# Stepwise mutations in an antibody Fv against a SLAP domain-containing protein from *Lactobacillus*

Target, SLAP domain-containing protein (the sequence may be one domain of it): MLDNAKVYRIKGGRFYRIGKNRFVKVGNVEKFTIQINMHATIAGRKNRKVHVSNSNGKHINKYVIAGHNYRFDRKKVIKGEVYYRIANKDQWIKENKLIFK

Starting binder, an antibody Fv with heavy chain (H:) and light chain (L:): VH: EVQLVESGGGLVQPGGSLRLSCVASGLTIDDYTMSWVRQAPGKGLEWVSAINGGNNLKYYSDSVKGRFTISRDSSMNTLYLQMDSLRVEDTAVYFCARLYTRGKKKKKKKKIGFDYWGQGTLVTVSS VL: QSVVTQPPSVSAAPGQKVTISCSGGSFFNPYSYVSWYQQLPGTAPKLLIYDDSKRSSGIPDRFSGSKSGTSATLDITGLQTGDEADYYCGTYDLLLSKTVFGGGTKLTVL

The two are predicted to dock like this:
């Protein structure tokens, strides 16, 4: 089931209309989020710290541990890349850092 | 040279099962999103399923979810589609195709399109 | 599944231009990307256009794609008899990781 009620601002060179007098540029896309319930292992050498990102995809001074499994509760696209949110935390990880079973 | 060769098609009764294979050469399937696309006789293309080789995520169209299972064998460089509970409407030519979702440049831009296809294998579900 | 609409057929004389439209479905999703495929009779599809408007390797510039608002188009100029084929758009939703193809358009060169 998709949670399409949550719409993030989208930016780019061309515009989509998203409401009264509201525009979103194509190419610099602020993303929809969908609700999920998935588990994944952090890729990389076991026990290495892996930086997480904020909701805009910028690295922050918080970490997850490679080789450990985490639960993810949201998924979104930031600037053409798919990110997953650690459950109940505003901490996002790129899809390519995750291994799903 | 890139080749994708499908096999495993045939005639099966409704409720039956088949397993399709797609052997890849000239590319490593684990580097890409590999997909099954089908085409019923005289009809258009229908996406069926995909697997992301990098993270093992699997996706299915609503028409096959719960009945079909996509998988791969990295050592054989082979993509599979296990088709269970087959229906007459599953009759189609099944193509294996590559979706190139990873770029080589640091910008990580995706290239969204099926750029390599096999020649297909025919599945006929008939009583 | 979402319906992505193409005209069932188009036709034009050799040397002329045709435009094939693709609309509906996931085009309202800003994370969608459009690709175009040519399918000659009895063959597998061949990628013409990826990422909305970029030509695949070896595709001549008389094939062009564009995406605007809620629709996309494939333009073929300098039409040749060898262009007679079925043409499909494909829409890929990056968030859902799903593809939906249009119903296809039969191009006849008269």
């Amino acid at each position: 089931m998709l949670d399409n009620a949550k719409v993030y601002r989208i930016k780019g060179g061309r515009f989509y209309r998203i409401g009264k007098n509201r525009f979103v540029k194509v190419g610099n896309v602020e993303k929809f989020t969908i609700q999920i319930n998935m588990h994944a292992t952090i890729a990389g050498r076991k026990n290495r710290k892996v930086h997480v990102s904020n909701s805009n995809g910028k690295h922050i001074n918080k970490y997850v541990i490679a080789g450990h499994n985490y639960r993810f509760d949201r998924k979104k696209v930031i600037k053409g890349e798919v990110y997953y949110r650690i459950a109940n935390k505003d901490q996002w990880i790129k899809e390519n850092k995750l291994i799903f079973k | 040279e890139v080749q994708l060769v499908e096999s495993g098609g045939g005639l099966v009764q409704p409720g039956g099962s088949l397993r399709l294979s797609c052997v890849a050469s000239g590319l490593t399937i684990d580097d890409y999103t590999m997909s099954w696309v089908r085409q019923a006789p005289g009809k258009g293309l229908e996406w069926v399923s995909a697997i992301n080789g990098g993270n093992n995520l699997k996706y299915y169209s609503d028409s096959v979810k719960g009945r079909f299972t996509i998988s791969r064998d990295s050592s054989m460089n082979t993509l599979y589609l296990q088709m269970d509970s087959l229906r007459v409407e599953d009759t189609a030519v099944y193509f294996c195709a590559r979706l190139y979702t990873r770029g080589k440049k640091k910008k990580k831009k995706k290239k969204i399109g099926f750029d390599y296809w096999g020649q297909g294998t025919l599945v006929t579900v008939s009583s | 599944q979402s319906v992505v609409t193409q005209p069932p057929s188009v036709s034009a004389a050799p040397g002329q231009k045709v435009t094939i439209s693709c609309s509906g479905g996931s085009f309202f999703n800003p994370y969608s990307y459009v690709s175009w495929y040519q399918q000659l009779p009895g063959t597998a599809p061949k990628l013409l256009i990826y990422d909305d408007s970029k030509r695949s390797s070896g595709i001549p510039d008389r094939f062009s794609g564009s995406k605007s608002g809620t629709s996309a188009t494939l333009d073929i100029t300098g039409l040749q008899t060898g262009d007679e084929a079925d043409y499909y758009c494909g829409t890929y939703d990056l968030l859902l990781s799903k593809t939906v193809f249009g119903g296809g358009t039969k191009l006849t060169v008269l």

All structures, contacts and changes in binding described here are predictions of a computational model, not observations. Binder residues carry the prefix H: or L: and are numbered sequentially along each chain; residues without a prefix belong to the target.

## H:L57V

The first mutation is made in the starting design, which serves as the parent sequence. H:Leu57 lies in CDR-H2, where its side chain rests against Phe100, a residue in a strand of the target. The mutation replaces it with valine, which is also nonpolar but slightly smaller.

Predicted binding is essentially unchanged, and the parent sequence stays as it is. H:Val57 keeps its contact with Phe100 and also reaches Met38. Elsewhere, the model adds hydrogen bonds from H:Asn55 to Glu95, from the L:Tyr31 side chain to the backbone of Val29, and from L:Ser97 to Lys75. These additions bring no predicted gain. One nonpolar side chain probably substitutes well for another against Phe100.

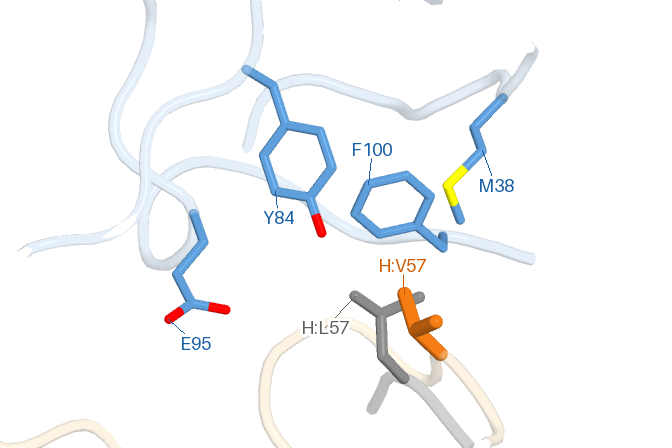
Close-up of H:L57V, with the old side chain in gray, the new one in orange and the target residues Met38, Tyr84, Glu95 and Phe100 in blue. The close-ups each come from a single predicted structure, whose polar contacts are dashed; a bond that most other predictions lack is treated as absent in the text.

## L:Y31F

The second step returns to the starting design and turns to CDR-L1. L:Tyr31 sits against Val29, in a helix of the target, and Val77, in a strand. Phenylalanine keeps the aromatic ring but lacks the hydroxyl group.

By the model, the mutant is more likely to bind than its parent, and L:Phe31 is carried forward. The new side chain still contacts Val29 and Val77, and it now meets Ile18 and Phe32 as well. The predicted pose shifts, bringing L:Ser26 against Arg17 and Gly19, and L:Asn29 against Ile18. A plausible reason is that a wholly nonpolar ring suits these mostly nonpolar neighbors better than one bearing a hydroxyl.

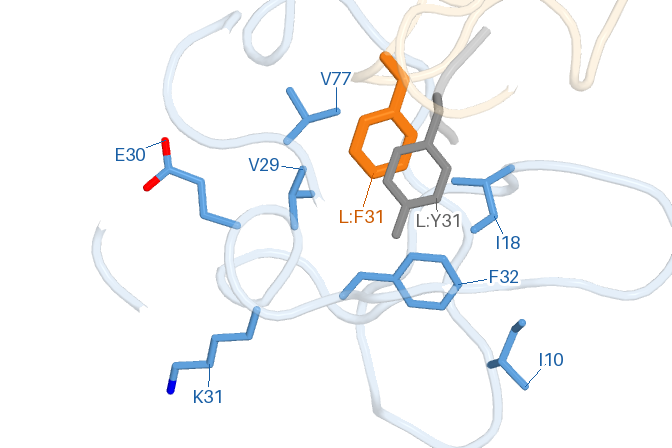
Close-up of L:Y31F with the target residues Ile10, Ile18, Val29, Glu30, Lys31, Phe32 and Val77.

## L:L96T

With L:Phe31 in the parent sequence, the next mutation falls in CDR-L3. L:Leu96 makes only marginal contact with Ile34, in a loop of the target. Threonine is smaller and brings a hydroxyl group.

The mutant is inferior by the score, so L:Leu96 is retained. L:Thr96 has no lasting contact with the target, and the hydrogen bond from the H:Lys110 side chain to the backbone of Gly80 disappears too. The smaller, more polar side chain may be less suited to the space near Ile34, although the original contact was so slight that this explanation is tentative.

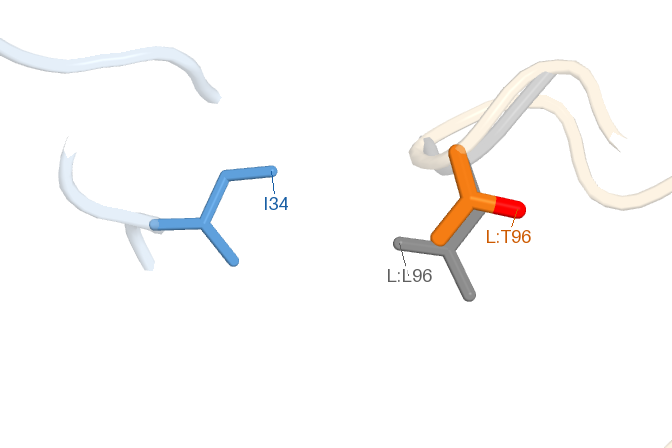
Close-up of L:L96T with the target residue Ile34.

## L:Y33G

L:Tyr33, in CDR-L1, lies against Met1 at the start of the target chain. Changing it to glycine removes the entire side chain.

This mutation is predicted to impair binding severely, and L:Tyr33 stays in the parent sequence. The contact with Met1 is gone, and the pose shifts. L:Ser26 leaves Arg17 and Gly19, while H:Lys110 loses its hydrogen bond to the backbone of Gly80. Some contacts appear in exchange: H:Leu57 with Glu95, L:Phe31 with Glu30, and a hydrogen bond from L:Ser97 to Lys75. They do not make up for the loss in the model. Glycine offers no side chain to replace the large aromatic one, which probably accounts for at least part of the result.

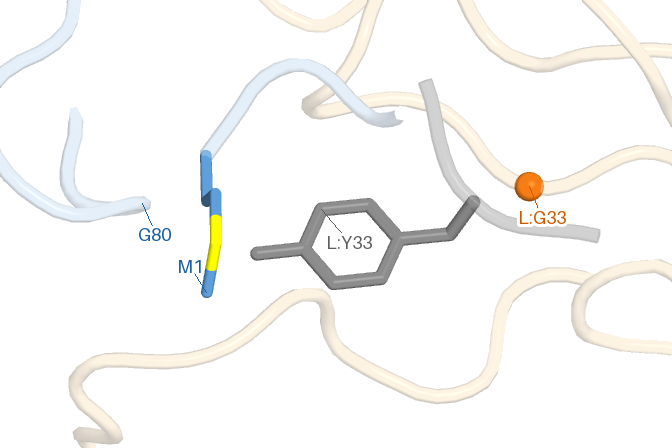
Close-up of L:Y33G with the target residues Met1 and Gly80.

## L:V34L

The neighboring residue, L:Val34, is also in CDR-L1 but has no steady contact with the target. Here it becomes leucine, a somewhat larger nonpolar residue, in the parent that carries L:Phe31.

Predicted binding is stronger with leucine, and the mutation joins L:Y31F in the parent sequence. L:Leu34 does not establish a steady contact with the target either. The modelled contacts therefore do not explain the improvement. An indirect effect is possible, with the larger side chain supporting the loop from within the antibody, but this is only an inference.

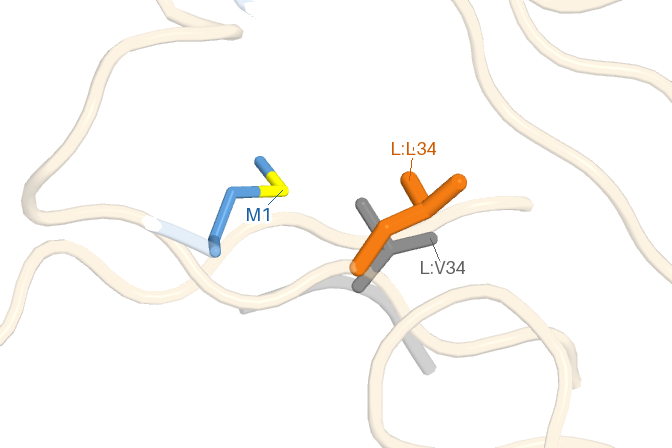
Close-up of L:V34L with the target residue Met1.

## L:P30I

L:Pro30 is in CDR-L1, beside L:Phe31. In the current parent it touches Leu2 and Ala5 in the target's N-terminal loop, Tyr16 in a strand and Val29 in a helix. Isoleucine is nonpolar too, but it lacks proline's ring, which ties the side chain to the backbone.

The isoleucine variant scores below the parent, and proline is kept. L:Ile30 still meets Leu2, Tyr16 and Val29, adds Ile18, and forms a backbone-to-backbone hydrogen bond with Arg17. It loses Ala5, however. L:Ser26 moves from Arg17 and Gly19 to Lys20, and L:Thr70 loses its contact with Lys6. Since the replacement is nonpolar and well connected, lost greasiness is an unlikely cause; the loss of proline's rigidity may matter more.

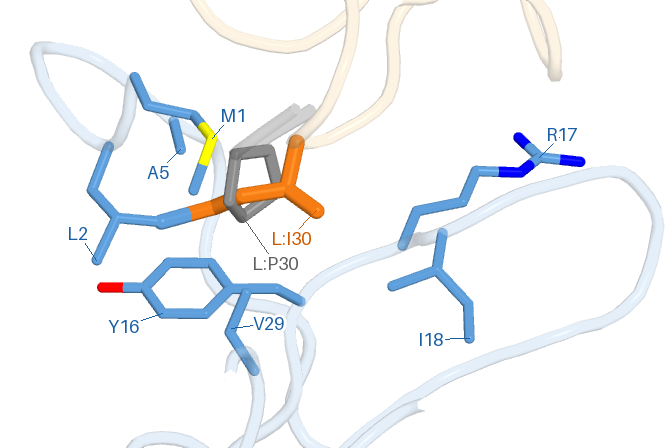
Close-up of L:P30I with the target residues Met1, Leu2, Ala5, Tyr16, Arg17, Ile18 and Val29.

## L:L95E

L:Leu95, in CDR-L3, is surrounded by target residues: Phe32 and Ile34 in a loop, and Lys75, Lys76 and Val77 in a strand. Its backbone also hydrogen-bonds to Lys75. The mutation to glutamate exchanges a nonpolar side chain for a negatively charged one, close to two lysines.

Binding is predicted to be far weaker, and the parent sequence keeps L:Leu95. The model cannot settle on a reliable placement for the mutant, so no new contacts can be read from it. The two lysines might have been expected to welcome a negative charge. More probably, the cost of placing that charge among Phe32, Ile34 and Val77 outweighs any such attraction.

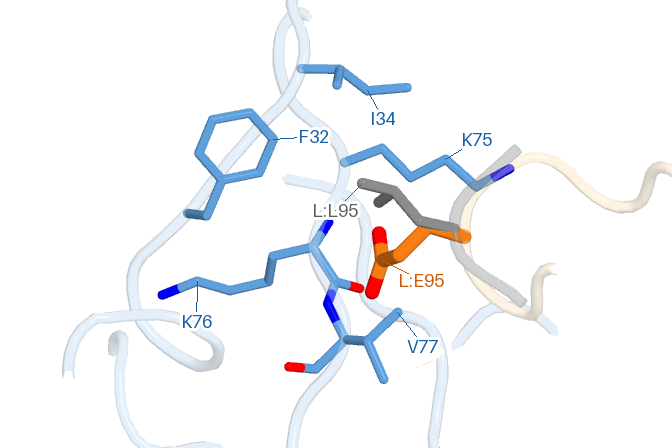
Close-up of L:L95E, with the variant laid onto the earlier design's pose, and the target residues Phe32, Ile34, Lys75, Lys76 and Val77.

## L:S32D

L:Ser32 lies between L:Phe31 and L:Tyr33 in CDR-L1. Small and polar, it makes only a fleeting contact with Met1. Aspartate is larger and negatively charged.

By the score, the aspartate variant is far inferior, so serine remains. L:Asp32 has no steady contact with the target, and the pose moves. L:Ser26 loses Arg17 and Gly19, and L:Asn29 loses Ile18. The slight original contact cannot explain so large an effect. The added bulk and charge may disturb this part of CDR-L1, whose neighboring residues do touch the target.

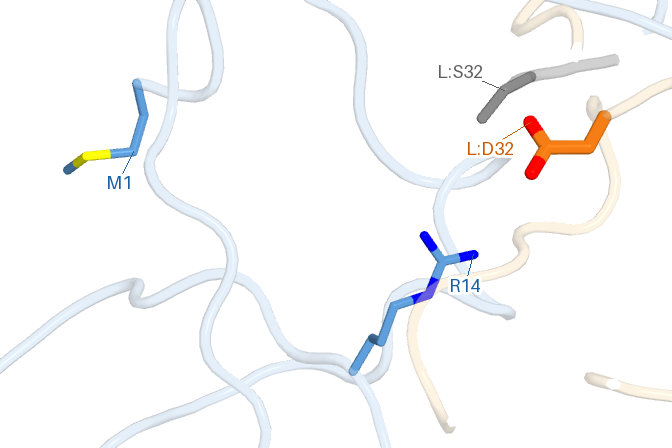
Close-up of L:S32D with the target residues Met1 and Arg14.

## H:G113A

Attention passes to CDR-H3, where H:Gly113 follows a run of lysines and has no steady contact with the target. Alanine adds a single methyl group. The parent sequence still carries L:Y31F and L:V34L.

The alanine variant is superior by the score and becomes the new parent. H:Ala113 also lacks a steady contact with the target, so the interface itself gives no reason for the gain. Alanine generally allows a backbone less freedom than glycine, and a steadier loop is one possible explanation.

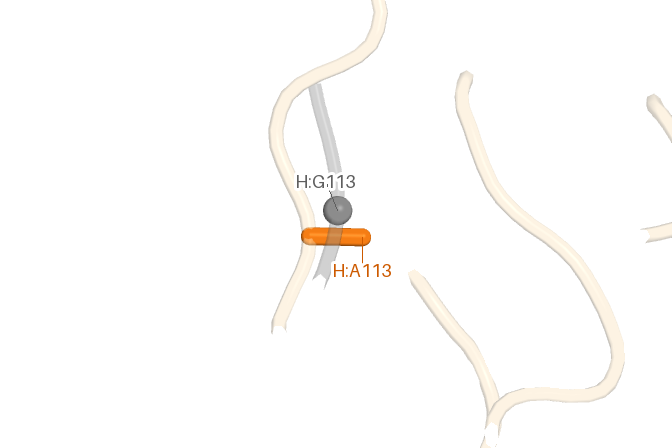
Close-up of H:G113A, where no target residue is close enough to be drawn.

## H:T101S

H:Thr101 is near the beginning of CDR-H3 and, like H:Ala113, has no steady contact with the target. Serine keeps the hydroxyl group but drops a methyl.

The model sees no real difference in binding, and threonine stays in the parent sequence. H:Ser101 makes no steady contact either. A small change that preserves the hydroxyl, away from the target, would not be expected to matter much.

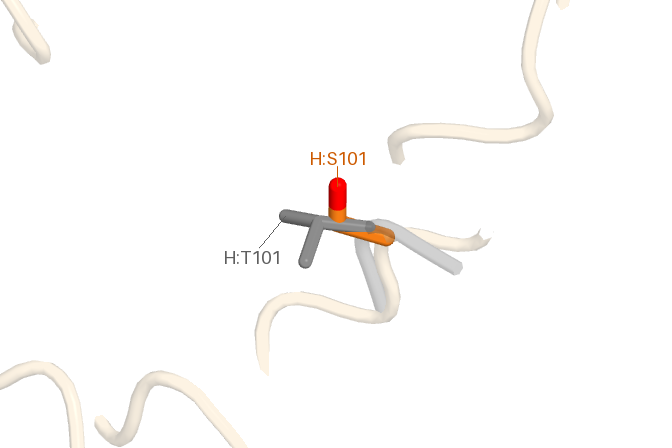
Close-up of H:T101S, where no target residue is close enough to be drawn.

## L:S26I

L:Ser26, at the start of CDR-L1, rests against Arg17 and Gly19, both in a strand of the target. Isoleucine is larger and nonpolar.

This variant scores level with the parent, which therefore keeps serine. L:Ile26 touches the same two residues, Arg17 and Gly19. The unchanged contacts fit the unchanged prediction, and the position appears to tolerate either a small polar or a larger nonpolar side chain.

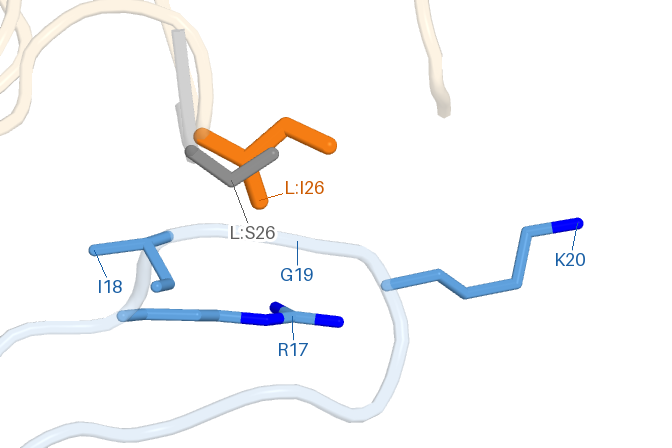
Close-up of L:S26I with the target residues Arg17, Ile18, Gly19 and Lys20.

## L:F31V

This step revisits the position changed by L:Y31F. In the current parent, L:Phe31 contacts Ile18, Val29, Phe32 and Val77. Valine is nonpolar as well, but much smaller and not aromatic.

The mutant is much less likely to bind, by the model, and L:Phe31 remains. L:Val31 keeps only Val77. The pose shifts, L:Ser26 separates from Arg17 and Gly19, and L:Pro30 loses Ala5. Valine is probably too small to span the neighbors that the aromatic ring reaches, so nonpolar character alone does not seem to be enough here.

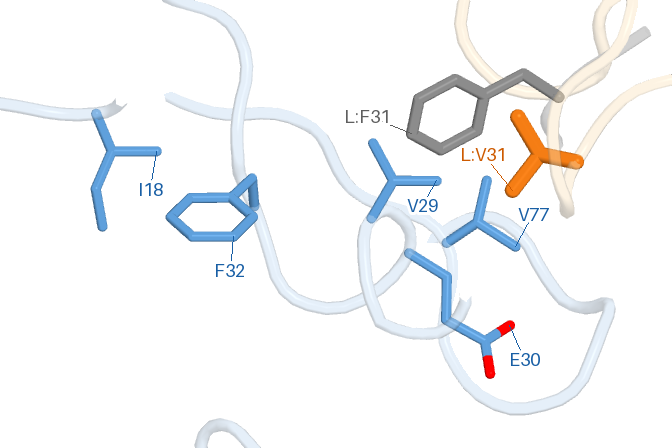
Close-up of L:F31V with the target residues Ile18, Val29, Glu30, Phe32 and Val77.

## H:K109V

H:Lys109 belongs to the lysine run in CDR-H3 and only grazes Asp3, in the target's N-terminal loop. Valine removes the positive charge and shortens the side chain.

Predicted binding stays about where it was, and the parent sequence is not altered. H:Val109 has no steady contact with the target. Although lysine and aspartate carry opposite charges, the original contact was marginal, which may be why its loss costs little.

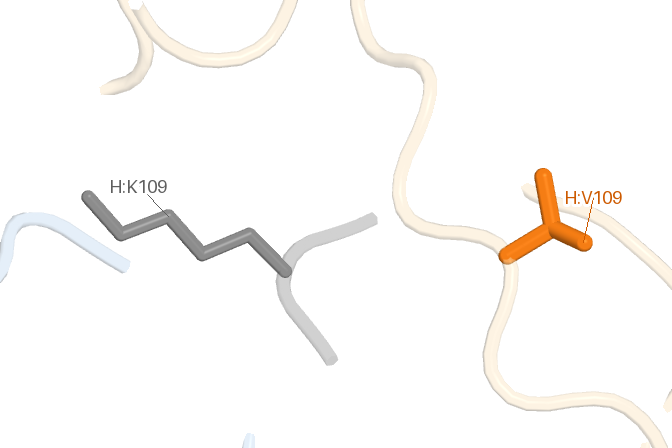
Close-up of H:K109V, with the old binder laid onto the new pose and no target residue close enough to be drawn.

## L:P30A

L:Pro30 is tested again, now in the parent that also carries H:G113A. It touches Ala5, Tyr16 and Val29. Alanine is small and nonpolar, without the proline ring.

The change is predicted to impair binding greatly, and proline stays. L:Ala30 keeps none of those side-chain contacts, though its backbone forms a hydrogen bond with the backbone of Arg17. L:Ser26 loses Arg17, and L:Thr70 loses Lys6. Alanine is likely too small to fill proline's place.

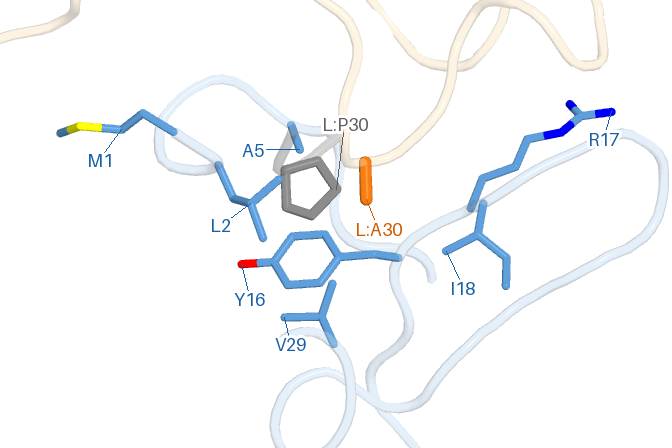
Close-up of L:P30A with the target residues Met1, Leu2, Ala5, Tyr16, Arg17, Ile18 and Val29.

## L:P30D

The same proline, with the same contacts to Ala5, Tyr16 and Val29, is now replaced by aspartate, which is polar and negatively charged.

The aspartate variant scores far below the parent, which again retains L:Pro30. L:Asp30 touches only Val29. The pose shifts, with L:Ser26 leaving Arg17 and Gly19 and L:Asn29 leaving Ile18. A charged side chain is probably a poor match for nonpolar neighbors such as Ala5 and Val29.

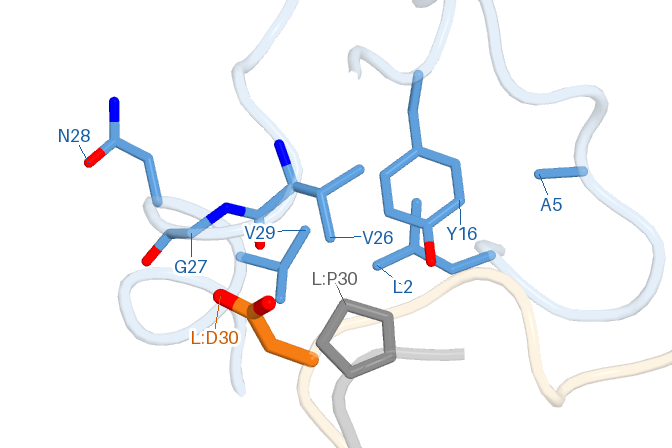
Close-up of L:P30D with the target residues Leu2, Ala5, Tyr16, Val26, Gly27, Asn28 and Val29.

## L:S32N

The last step returns to L:Ser32 and its faint contact with Met1. Asparagine is close to aspartate in size but carries no charge.

Predicted binding is weaker than in the parent sequence, and serine is kept. L:Asn32 makes no steady contact with the target. Because a neutral side chain also does worse, charge cannot be the whole explanation for this position; the extra size may contribute.

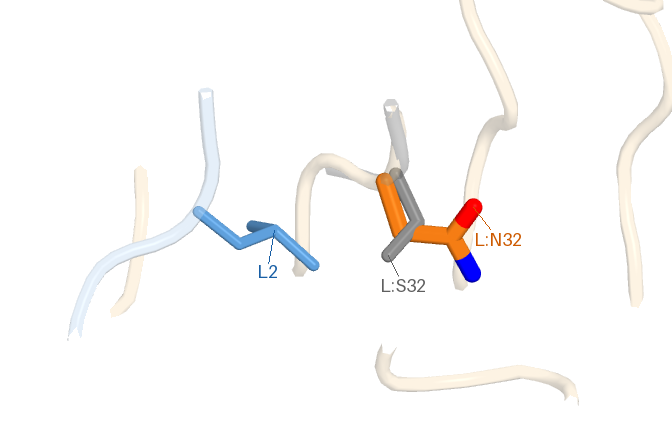
Close-up of L:S32N with the target residue Leu2.

## The final design

The best design is the parent sequence reached at H:G113A, which combines L:Y31F, L:V34L and H:G113A. It is predicted to bind far better than the starting design.

Final binder, heavy and light chains: VH: EVQLVESGGGLVQPGGSLRLSCVASGLTIDDYTMSWVRQAPGKGLEWVSAINGGNNLKYYSDSVKGRFTISRDSSMNTLYLQMDSLRVEDTAVYFCARLYTRGKKKKKKKKIAFDYWGQGTLVTVSS VL: QSVVTQPPSVSAAPGQKVTISCSGGSFFNPFSYLSWYQQLPGTAPKLLIYDDSKRSSGIPDRFSGSKSGTSATLDITGLQTGDEADYYCGTYDLLLSKTVFGGGTKLTVL

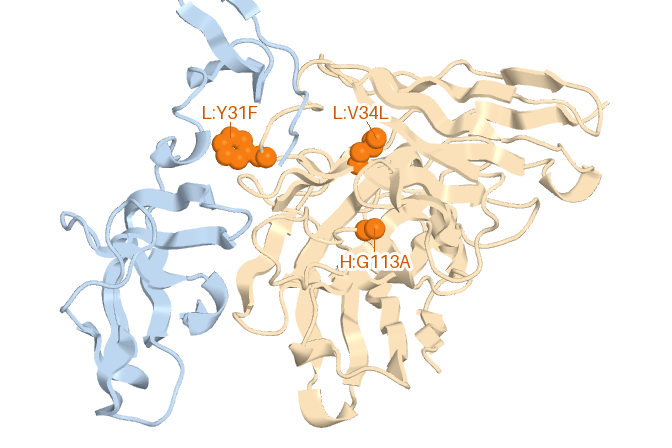
The whole final complex, with the target in pale blue, the binder in pale orange and the side chains that differ from the start as orange spheres.

## What this target wants from a binder

The predictions favor a light chain that presents nonpolar side chains to the target. At L:31, an aromatic residue is needed, with phenylalanine preferred to tyrosine and valine much too small. At L:30, proline surpasses isoleucine, alanine and aspartate, which suggests that shape matters as well as polarity. L:95 calls for a nonpolar side chain among Phe32, Ile34 and Val77; glutamate is to be avoided despite the nearby lysines. L:Leu94 makes similar contacts with Val77, Gly80 and Val82, but is untested.

L:Tyr33 should not be reduced to glycine, and L:Ser32 is best left small. Leucine is also preferred to threonine at L:96. L:26 is more forgiving.

On the heavy chain, H:57 accepts leucine or valine against Phe100, next to the hydrogen bonds that H:Asn55 and H:Asn56 make to that residue's backbone. H:Lys110 pairs with Glu81 and hydrogen-bonds to the backbone of Gly80, so a positive charge looks suitable there, though no mutation tests it directly. H:Lys109 seems dispensable.

Finally, L:V34L and H:G113A show that the model can reward positions without steady target contacts, for reasons the interface does not reveal.